# A nanobody on the surface of a RinA family activator

The binder, a nanobody, covers a largely helical surface of a phage transcriptional activator of the RinA family. Acidic, polar and hydrophobic side chains lie together there, on helices and short stretches of loop. All structures and outcomes here are computed rather than measured, so ranking better means only that binding is predicted to improve.

Target sequence, possibly a single domain: MAETAEQYFKCYYSGKWEHDLAWRIHDLKYSHSTQDENVGGGRVKNVNTTLNSTIANIAAVEDDKIVRELRHKIETVKNYELSLDDYHVNLLKLRYAKKRHTWINDSNRLYKSVRQCQSDLKAIKDDFTQSVLFQPVENSTP

Starting nanobody: QVQLVESGGGLVQAGGSLRLSCAASGSISDFRTVGWYRQAPGKQRELVAAIRSDGRINYADSVKGRFTLSRDNAKNTVYLQMNSLKPEDTAVYYCNVRGNGSYWGQGTQVTVSS

Computed backbone of the complex, before any changes:
Amino acid sequence: MAETAEQYFKCYYSGKWEHDLAWRIHDLKYSHSTQDENVGGGRVKNVNTTLNSTIANIAAVEDDKIVRELRHKIETVKNYELSLDDYHVNLLKLRYAKKRHTWINDSNRLYKSVRQCQSDLKAIKDDFTQSVLFQPVENSTP
Amino acid sequence: QVQLVESGGGLVQAGGSLRLSCAASGSISDFRTVGWYRQAPGKQRELVAAIRSDGRINYADSVKGRFTLSRDNAKNTVYLQMNSLKPEDTAVYYCNVRGNGSYWGQGTQVTVSS
Repeated sequence: MAETAEQYFKCYYSGKWEHDLAWRIHDLKYSHSTQDENVGGGRVKNVNTTLNSTIANIAAVEDDKIVRELRHKIETVKNYELSLDDYHVNLLKLRYAKKRHTWINDSNRLYKSVRQCQSDLKAIKDDFTQSVLFQPVENSTP
Repeated sequence: QVQLVESGGGLVQAGGSLRLSCAASGSISDFRTVGWYRQAPGKQRELVAAIRSDGRINYADSVKGRFTLSRDNAKNTVYLQMNSLKPEDTAVYYCNVRGNGSYWGQGTQVTVSS
């Protein structure tokens, strides 16, 4: 199931995706590996074997589909955010924070009516959906 | 309601420069943001640079210091000066304006060879 604009903003601004990414990287880097493959080896030889195992774990992080997908999703919202003015960024941060807020509380902090804030949030979600989530992919290279 | 026409793309060697132009059929000063996006093959479209309604300009980290976004409100035109081009800058570049709606040009190809 493809994520909606709502899910992108919720998972990004709550910190869920950053947290999931950090846990996945940690799990891939520090899982059991072939670092123990030479139990009887000398200490000097184990330095080279340990380095190769560490390099392999780092490469596994960079190739991991979950890591790539989470990084992509996080960067997608960060990049979109660069196109917004401060009001719209603050609206997203307030509405999608992990802590629950009322519309009255959020609209007061933004110095706008509840109705205006709700309308603006809908417009941002529609814009993100059209501009980012459903954009055509260029399929040719000269 | 607004038409955008990009121009200025082409083939250039790494280290070279190009200047992209985007002519709008309406006033661009009325939009919340005005800027440029790009899409490389197999990648999602990404912001390159945008002028916000308060006049501040945001750049993607990958182009900061090399690209300069500007506009000429009298000509309803947005420019992207691209210097020190790299092969990873190869993409279709799209002009975009946002306000009550979002409007896109059809794009101009930029190809940077090594």

Numbering is sequential along each chain and follows no antibody scheme. Each candidate is made by editing the parent, the best binder so far, and is compared with it.

## The CDR loops and their target partners

At the start, the binder's framework meets target His72, Thr76, Asn79 and Ser131, among others. Its three CDR loops reach the target's Leu82–His88 stretch and Asp127.

Problem 1. Binder Arg32 in CDR1 lies against target His88. Arg98 in CDR3 hydrogen-bonds to target Ser83 and forms a salt bridge with Asp127. How does Arg32Tyr + Arg98Tyr fare?

Solution. It ranks far worse, and the model cannot place it reliably. Tyrosine has no positive charge to offer target Asp127, a plausible cause, though either edit could be responsible.

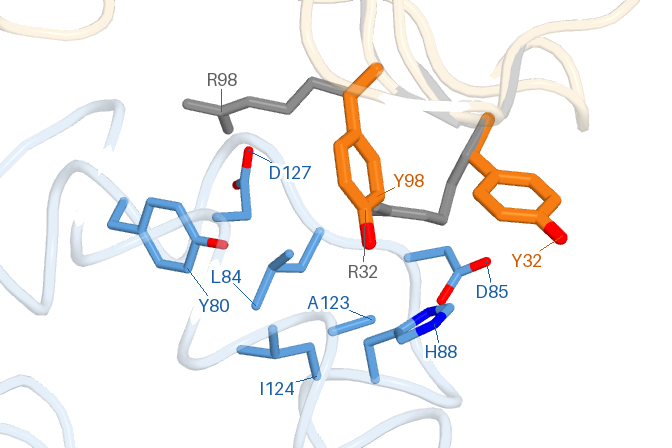
Arg32Tyr + Arg98Tyr overlaid on the parent's pose near target His88 and Asp127, with old side chains gray, new ones orange and target residues blue. Each close-up shows one of several predicted models, with close polar atoms joined by dashes; some don't hold up in repeat predictions, and the text doesn't count them.

Problem 2. Binder Arg32 touches target His88, and Arg56 in CDR2 forms a salt bridge with target Asp86. What follows from Arg32Gly + Arg56Lys?

Solution. The candidate ranks better and becomes the parent. Neither new residue holds a steady contact, but the pose shifts, and binder Thr33 now packs against target Ser83 and hydrogen-bonds to its backbone. Removing a long side chain may let CDR1 settle closer, although the two edits are not separated.

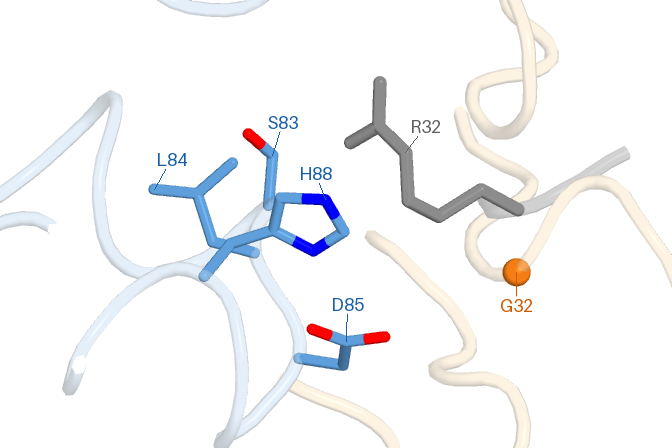
Arg32Gly beside target Ser83, Leu84, Asp85 and His88.

Problem 3. Binder Arg98 bonds to the side chain and backbone of target Ser83 and pairs with Asp127. Ser102, also in CDR3, hydrogen-bonds to that aspartate. Where does Arg98Met + Ser102Ile rank?

Solution. Far worse, with no dependable pose. Two hydrophobic side chains replace the partners of target Asp127, probably leaving its charge unsatisfied.

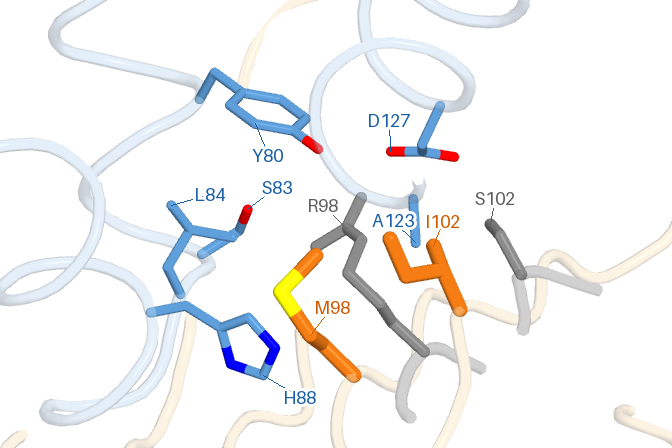
Arg98Met + Ser102Ile near target Tyr80, Ser83 and Asp127.

Problem 4. Binder Gly32 has no lasting contact with the target. What does Gly32Gln do?

Solution. This edit ranks better and is carried forward. Gln32 only grazes target His88, while framework Arg45 gains a hydrogen bond to the backbone of target Gln130. With so little direct contact, the benefit may come from how the binder sits.

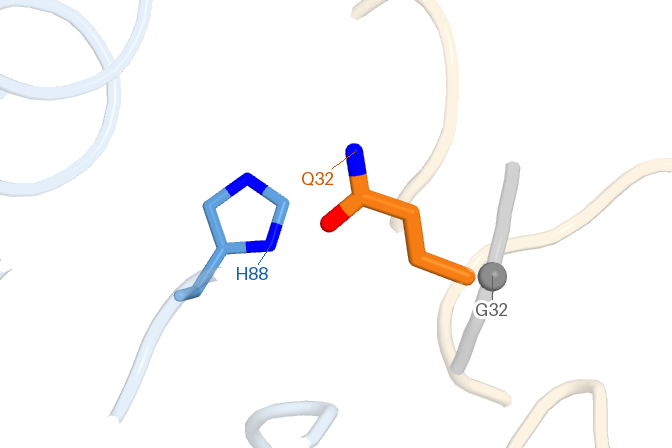
Gly32Gln beside target His88.

## CDR2 and the target's Leu82–Asp86 stretch

Problem 5. Binder Asn58 in CDR2 rests on target Leu82 and hydrogen-bonds to its backbone. How does Asn58Tyr compare?

Solution. It ranks far worse, and no convincing pose emerges. The large ring probably cannot fit where the short amide reaches the target backbone.

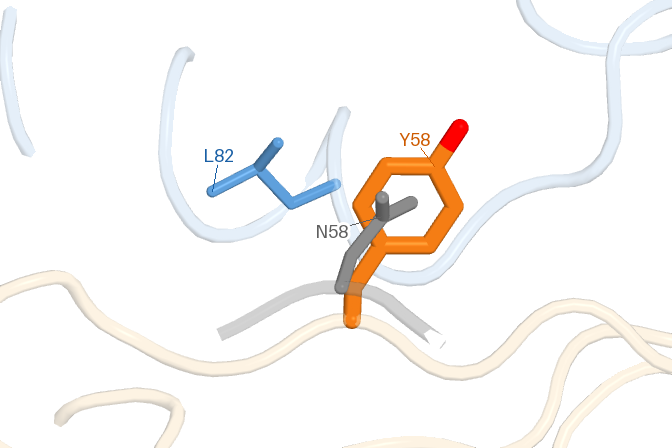
Asn58Tyr beside target Leu82.

Problem 6. Binder Arg52 in CDR2 lies against target Asp85 and forms a salt bridge with Asp86. What happens with Arg52Tyr?

Solution. The candidate ranks far worse. Tyr52 hydrogen-bonds to the backbone of target Leu82 and Leu84 and packs along Ser83 to Asp85, while binder Arg45 moves from target Ser131 onto Phe134. These contacts may not repay the lost salt bridge, since binder Lys56 does not engage Asp86 either.

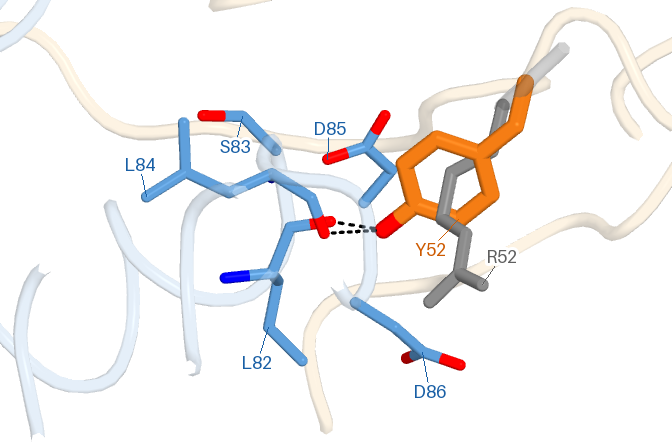
Arg52Tyr along target Leu82 to Asp86.

Problem 7. Binder Asn58 bonds to the backbone of target Leu82, and Gly99 in CDR3 has no steady partner. How does Asn58Ile + Gly99Thr fare?

Solution. The pair ranks worse. Ile58 still touches target Leu82 but cannot make the hydrogen bond, and Thr99 finds no partner. Binder Arg45 trades target Ser131 for Val132 and Phe134, while binder Thr33 and Arg52 lose their bonds to target Ser83 and Asp86. The lost polar contacts probably outweigh the gains.

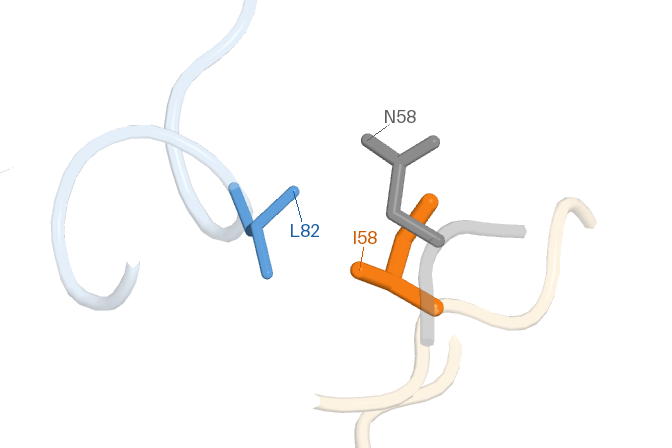
Asn58Ile beside target Leu82.

Problem 8. Binder Arg52 touches target Asp85 and pairs with Asp86, while Lys56 makes no steady contact. What comes of Arg52Leu + Lys56Arg?

Solution. It ranks better and takes over as parent. Leu52 packs against target Ser83 and Leu84, Arg56 supplies the salt bridge to Asp86, and framework Gln44 gains packing on target His72. The edits appear complementary, one adding hydrophobic contact and the other covering the charge, so neither earns the credit alone.

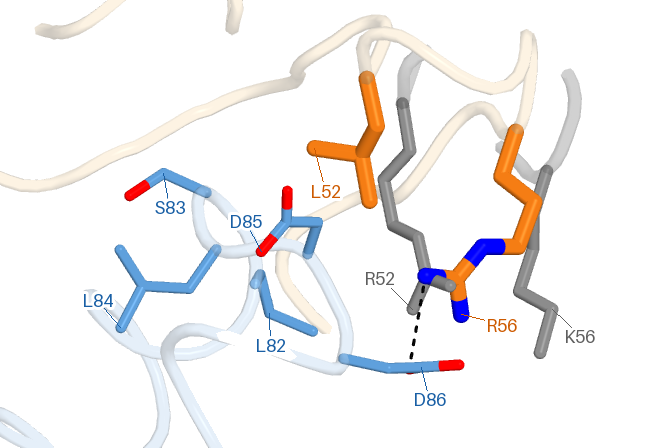
Arg52Leu + Lys56Arg along target Leu82 to Asp86.

Problem 9. Binder Asn58 holds the backbone of target Leu82, and Arg98 links target Ser83 and Asp127. Where does Asn58Pro + Arg98Thr rank?

Solution. It ranks far worse and cannot be placed with confidence. Proline has no hydrogen-bond donor, and threonine is short and uncharged, so both attachments are probably lost.

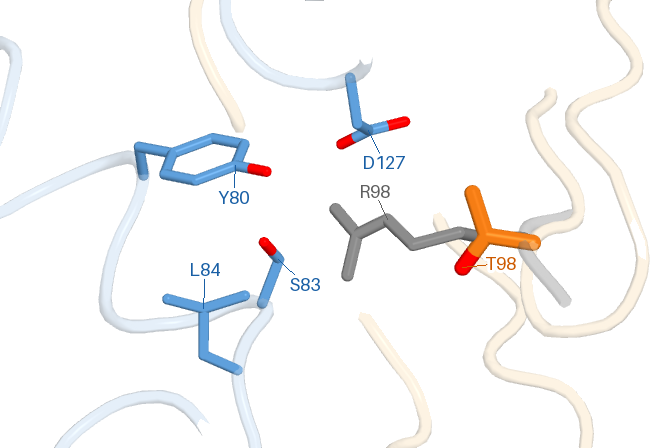
Arg98Thr overlaid on the parent's pose near target Ser83 and Asp127.

Problem 10. Binder Leu52 sits on target Ser83 and Leu84, and its neighbor Ser53 brushes target Asp85. What does Leu52Ile + Ser53Ala do?

Solution. The ranking is about the same, and the parent stays. Ile52 keeps the packing, both new residues touch target Asp85, and binder Asp54 comes close to the like charge of target Asp86. Isoleucine seems a fair substitute for leucine, though a small gain and a small repulsion could be cancelling.

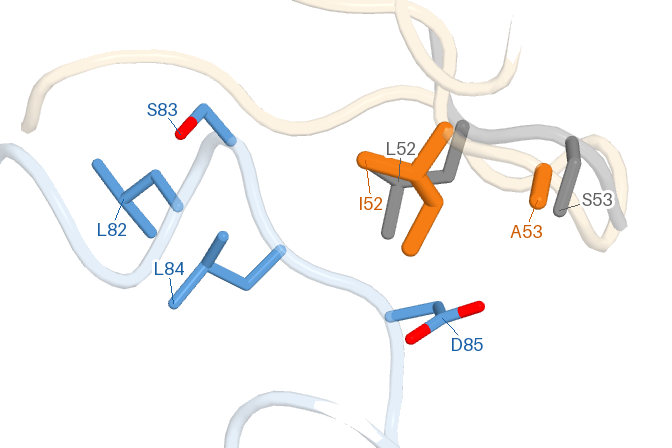
Leu52Ile + Ser53Ala along target Leu82 to Asp85.

Problem 11. Binder Thr33 in CDR1 packs against target Ser83 and bonds to its backbone, while Leu52 covers target Ser83 and Leu84. How does Thr33Ser + Leu52Ser compare?

Solution. This candidate ranks worse. Ser33 keeps the bond without the packing, and Ser52 touches only target Asp85. Binder Ala50 and Ser53 gain contacts with target Ser83 and Asp85, respectively, but binder Asp54 nears target Asp86. Reduced hydrophobic contact and that repulsion are plausible costs.

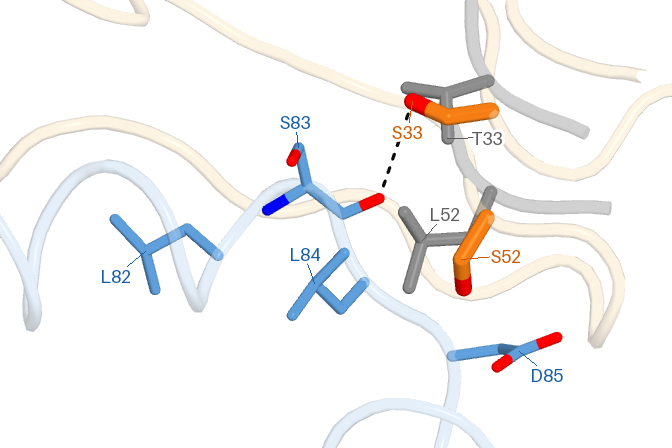
Thr33Ser + Leu52Ser along target Leu82 to Asp85.

Problem 12. Binder Asn58 both touches target Leu82 and bonds to its backbone. What follows from Asn58Leu?

Solution. On its own, the edit ranks far worse and leaves the pose uncertain. Leucine is close to asparagine in size but has no amide, which suggests that this site needs polar chemistry as well as fit.

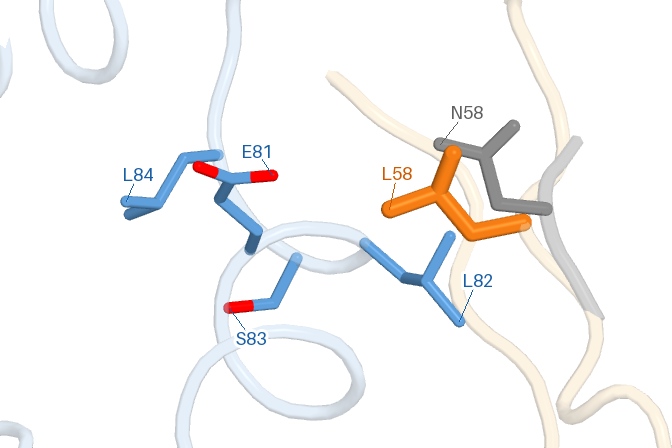
Asn58Leu overlaid on the parent's pose near target Glu81 to Leu84.

## CDR3 at target Asp127, and the CDR2 edge

Problem 13. Binder Arg98 spans target Ser83 and Asp127, and Ser102 also bonds to Asp127. How does Arg98Ser + Ser102Gly fare?

Solution. It ranks far worse. Ser98 has no steady contact, and Gly102 only skims target Gln130. Framework Tyr37 loses its packing on target Ser131, and Arg45 its bonds to the backbone of target Gln130 and Ser131. Releasing Asp127 seems to loosen the neighboring interface too.

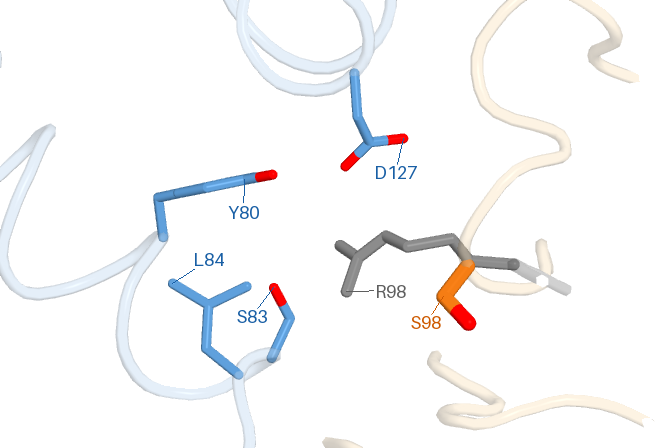
Arg98Ser near target Tyr80, Ser83, Leu84 and Asp127.

Problem 14. Binder Ser53 lightly touches target Asp85, and Ser102 hydrogen-bonds to target Asp127. What happens with Ser53Asn + Ser102Ala?

Solution. The candidate ranks level with the parent and is not kept. Asn53 just reaches target Asp85, and Ala102 just reaches Asp127. The hydrogen bond from Ser102 therefore looks dispensable while binder Arg98 is present.

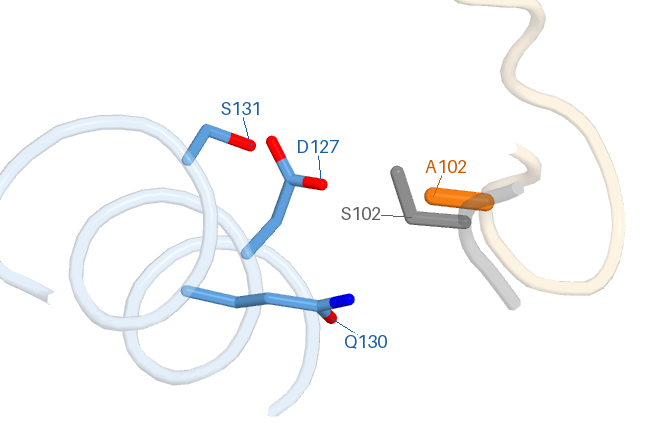
Ser102Ala near target Asp127, Gln130 and Ser131.

Problem 15. Binder Arg56 pairs with target Asp86, and Asn58 bonds to the backbone of target Leu82. Where does Arg56Lys + Asn58Asp rank?

Solution. Far worse, without a reliable pose. Lys56 fails to hold target Asp86 in earlier designs. Aspartate cannot donate a hydrogen bond as asparagine can, and it brings negative charge toward an acidic stretch. Both edits may contribute.

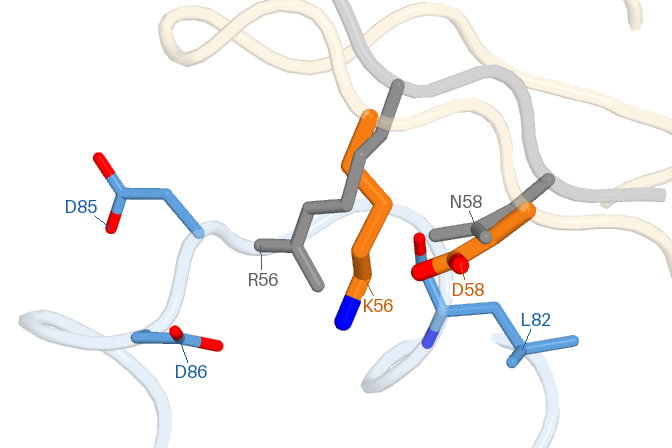
Arg56Lys + Asn58Asp near target Leu82, Asp85 and Asp86.

Problem 16. Binder Asn58 bonds to the backbone of target Leu82, and Ser102 to target Asp127. What does Asn58Thr + Ser102Lys do?

Solution. The pair ranks worse. Thr58 preserves both the bond and the packing at target Leu82, and Lys102 forms a salt bridge with Asp127 and a hydrogen bond to Ser131. However, binder Thr33 and Tyr37 lose their packing on target Ser83 and Ser131, and binder Arg45 loses its bond to target Gln130. The new side chains may nudge the binder out of its fit.

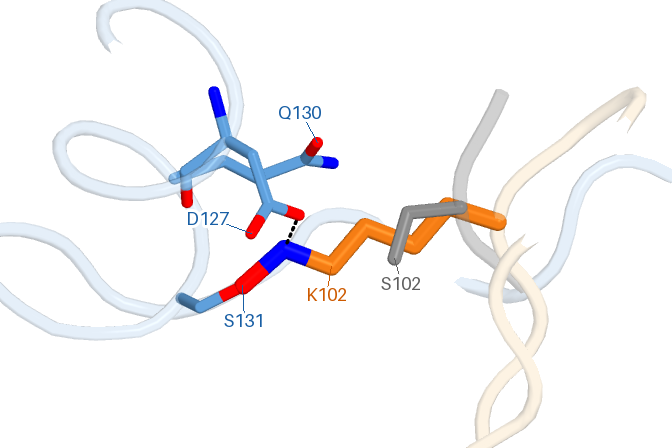
Ser102Lys near target Asp127, Gln130 and Ser131.

Problem 17. Binder Asp54 in CDR2 has no steady contact, while Asn58 holds target Leu82. How does Asp54Asn + Asn58Ile compare?

Solution. It ranks far worse. The binder adopts a different pose, with Ile58 on target Leu84 and Asn54 grazing target Ala123. Losing the backbone bond at position 58 may free it to move, though the edit at 54 could share the blame.

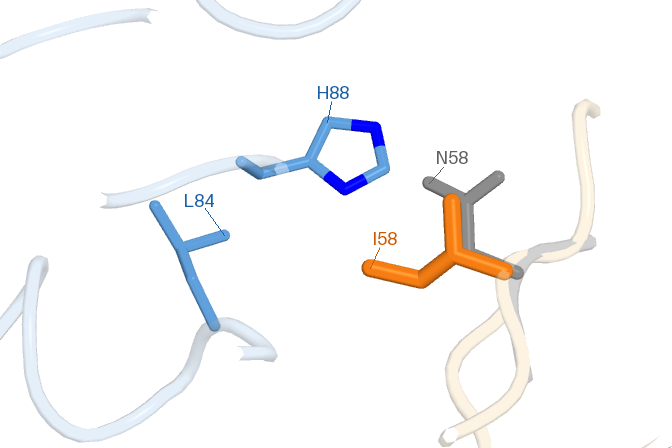
Asn58Ile near target Leu84 and His88, with the parent overlaid on the candidate's pose.

Problem 18. Binder Asn58 meets the backbone of target Leu82, and Ser102 bonds to target Asp127. What comes of Asn58Tyr + Ser102Arg?

Solution. The candidate ranks far worse, and the model finds no trustworthy placement. Asn58Tyr alone has the same effect in an earlier parent, so little can be learned about Arg102.

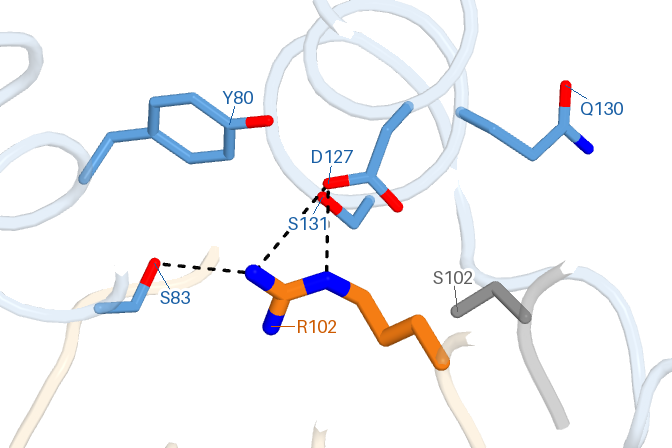
Ser102Arg near target Asp127, Gln130 and Ser131.

## The whole interface

The best design overall is candidate 8. It ranks far better than the start, and its predicted interface is confident. Because position 56 returns to arginine, its net edits are Arg32Gln + Arg52Leu.

Final nanobody: QVQLVESGGGLVQAGGSLRLSCAASGSISDFQTVGWYRQAPGKQRELVAAILSDGRINYADSVKGRFTLSRDNAKNTVYLQMNSLKPEDTAVYYCNVRGNGSYWGQGTQVTVSS

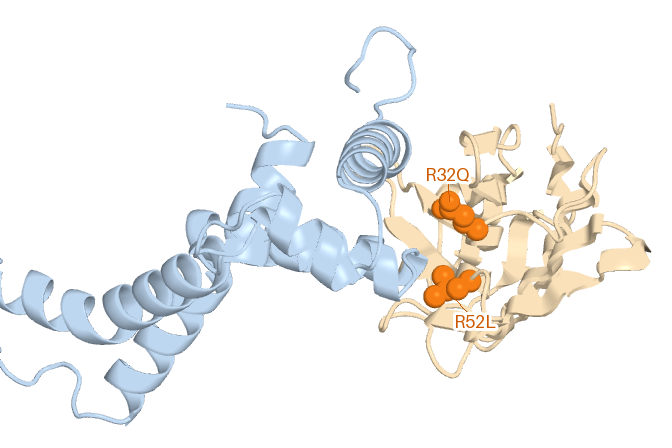
The whole final complex, with the target pale blue, the binder pale orange and the side chains that differ from the start as orange spheres.

The predictions favor keeping two polar anchors on the binder. Asn58 offers a compact amide to the backbone of target Leu82, and even threonine, which keeps that bond, appears only in a candidate that ranks worse. Arg98 offers reach and positive charge between target Ser83 and Asp127. Every candidate lacking it ranks far worse, although it is never edited alone.

Between them, the favored arrangement puts binder Thr33 on target Ser83, leucine or isoleucine at binder position 52 on target Ser83 and Leu84, and binder Arg56 at target Asp86. Glutamine ranks better than glycine at binder position 32, and positions 53 and 102 appear to accept modest changes. Framework Tyr37, Gln44, Arg45, Leu47 and Trp104, all untested by edits, complete the predicted contact along target His72 to Ser83 and Gln130 to Val132.

The predictions argue against aromatic or aliphatic replacements for binder Asn58, an uncharged residue at 98, tyrosine at 52 with target Asp86 left unpaired, and new contacts gained at the expense of those around target Ser83 and Ser131.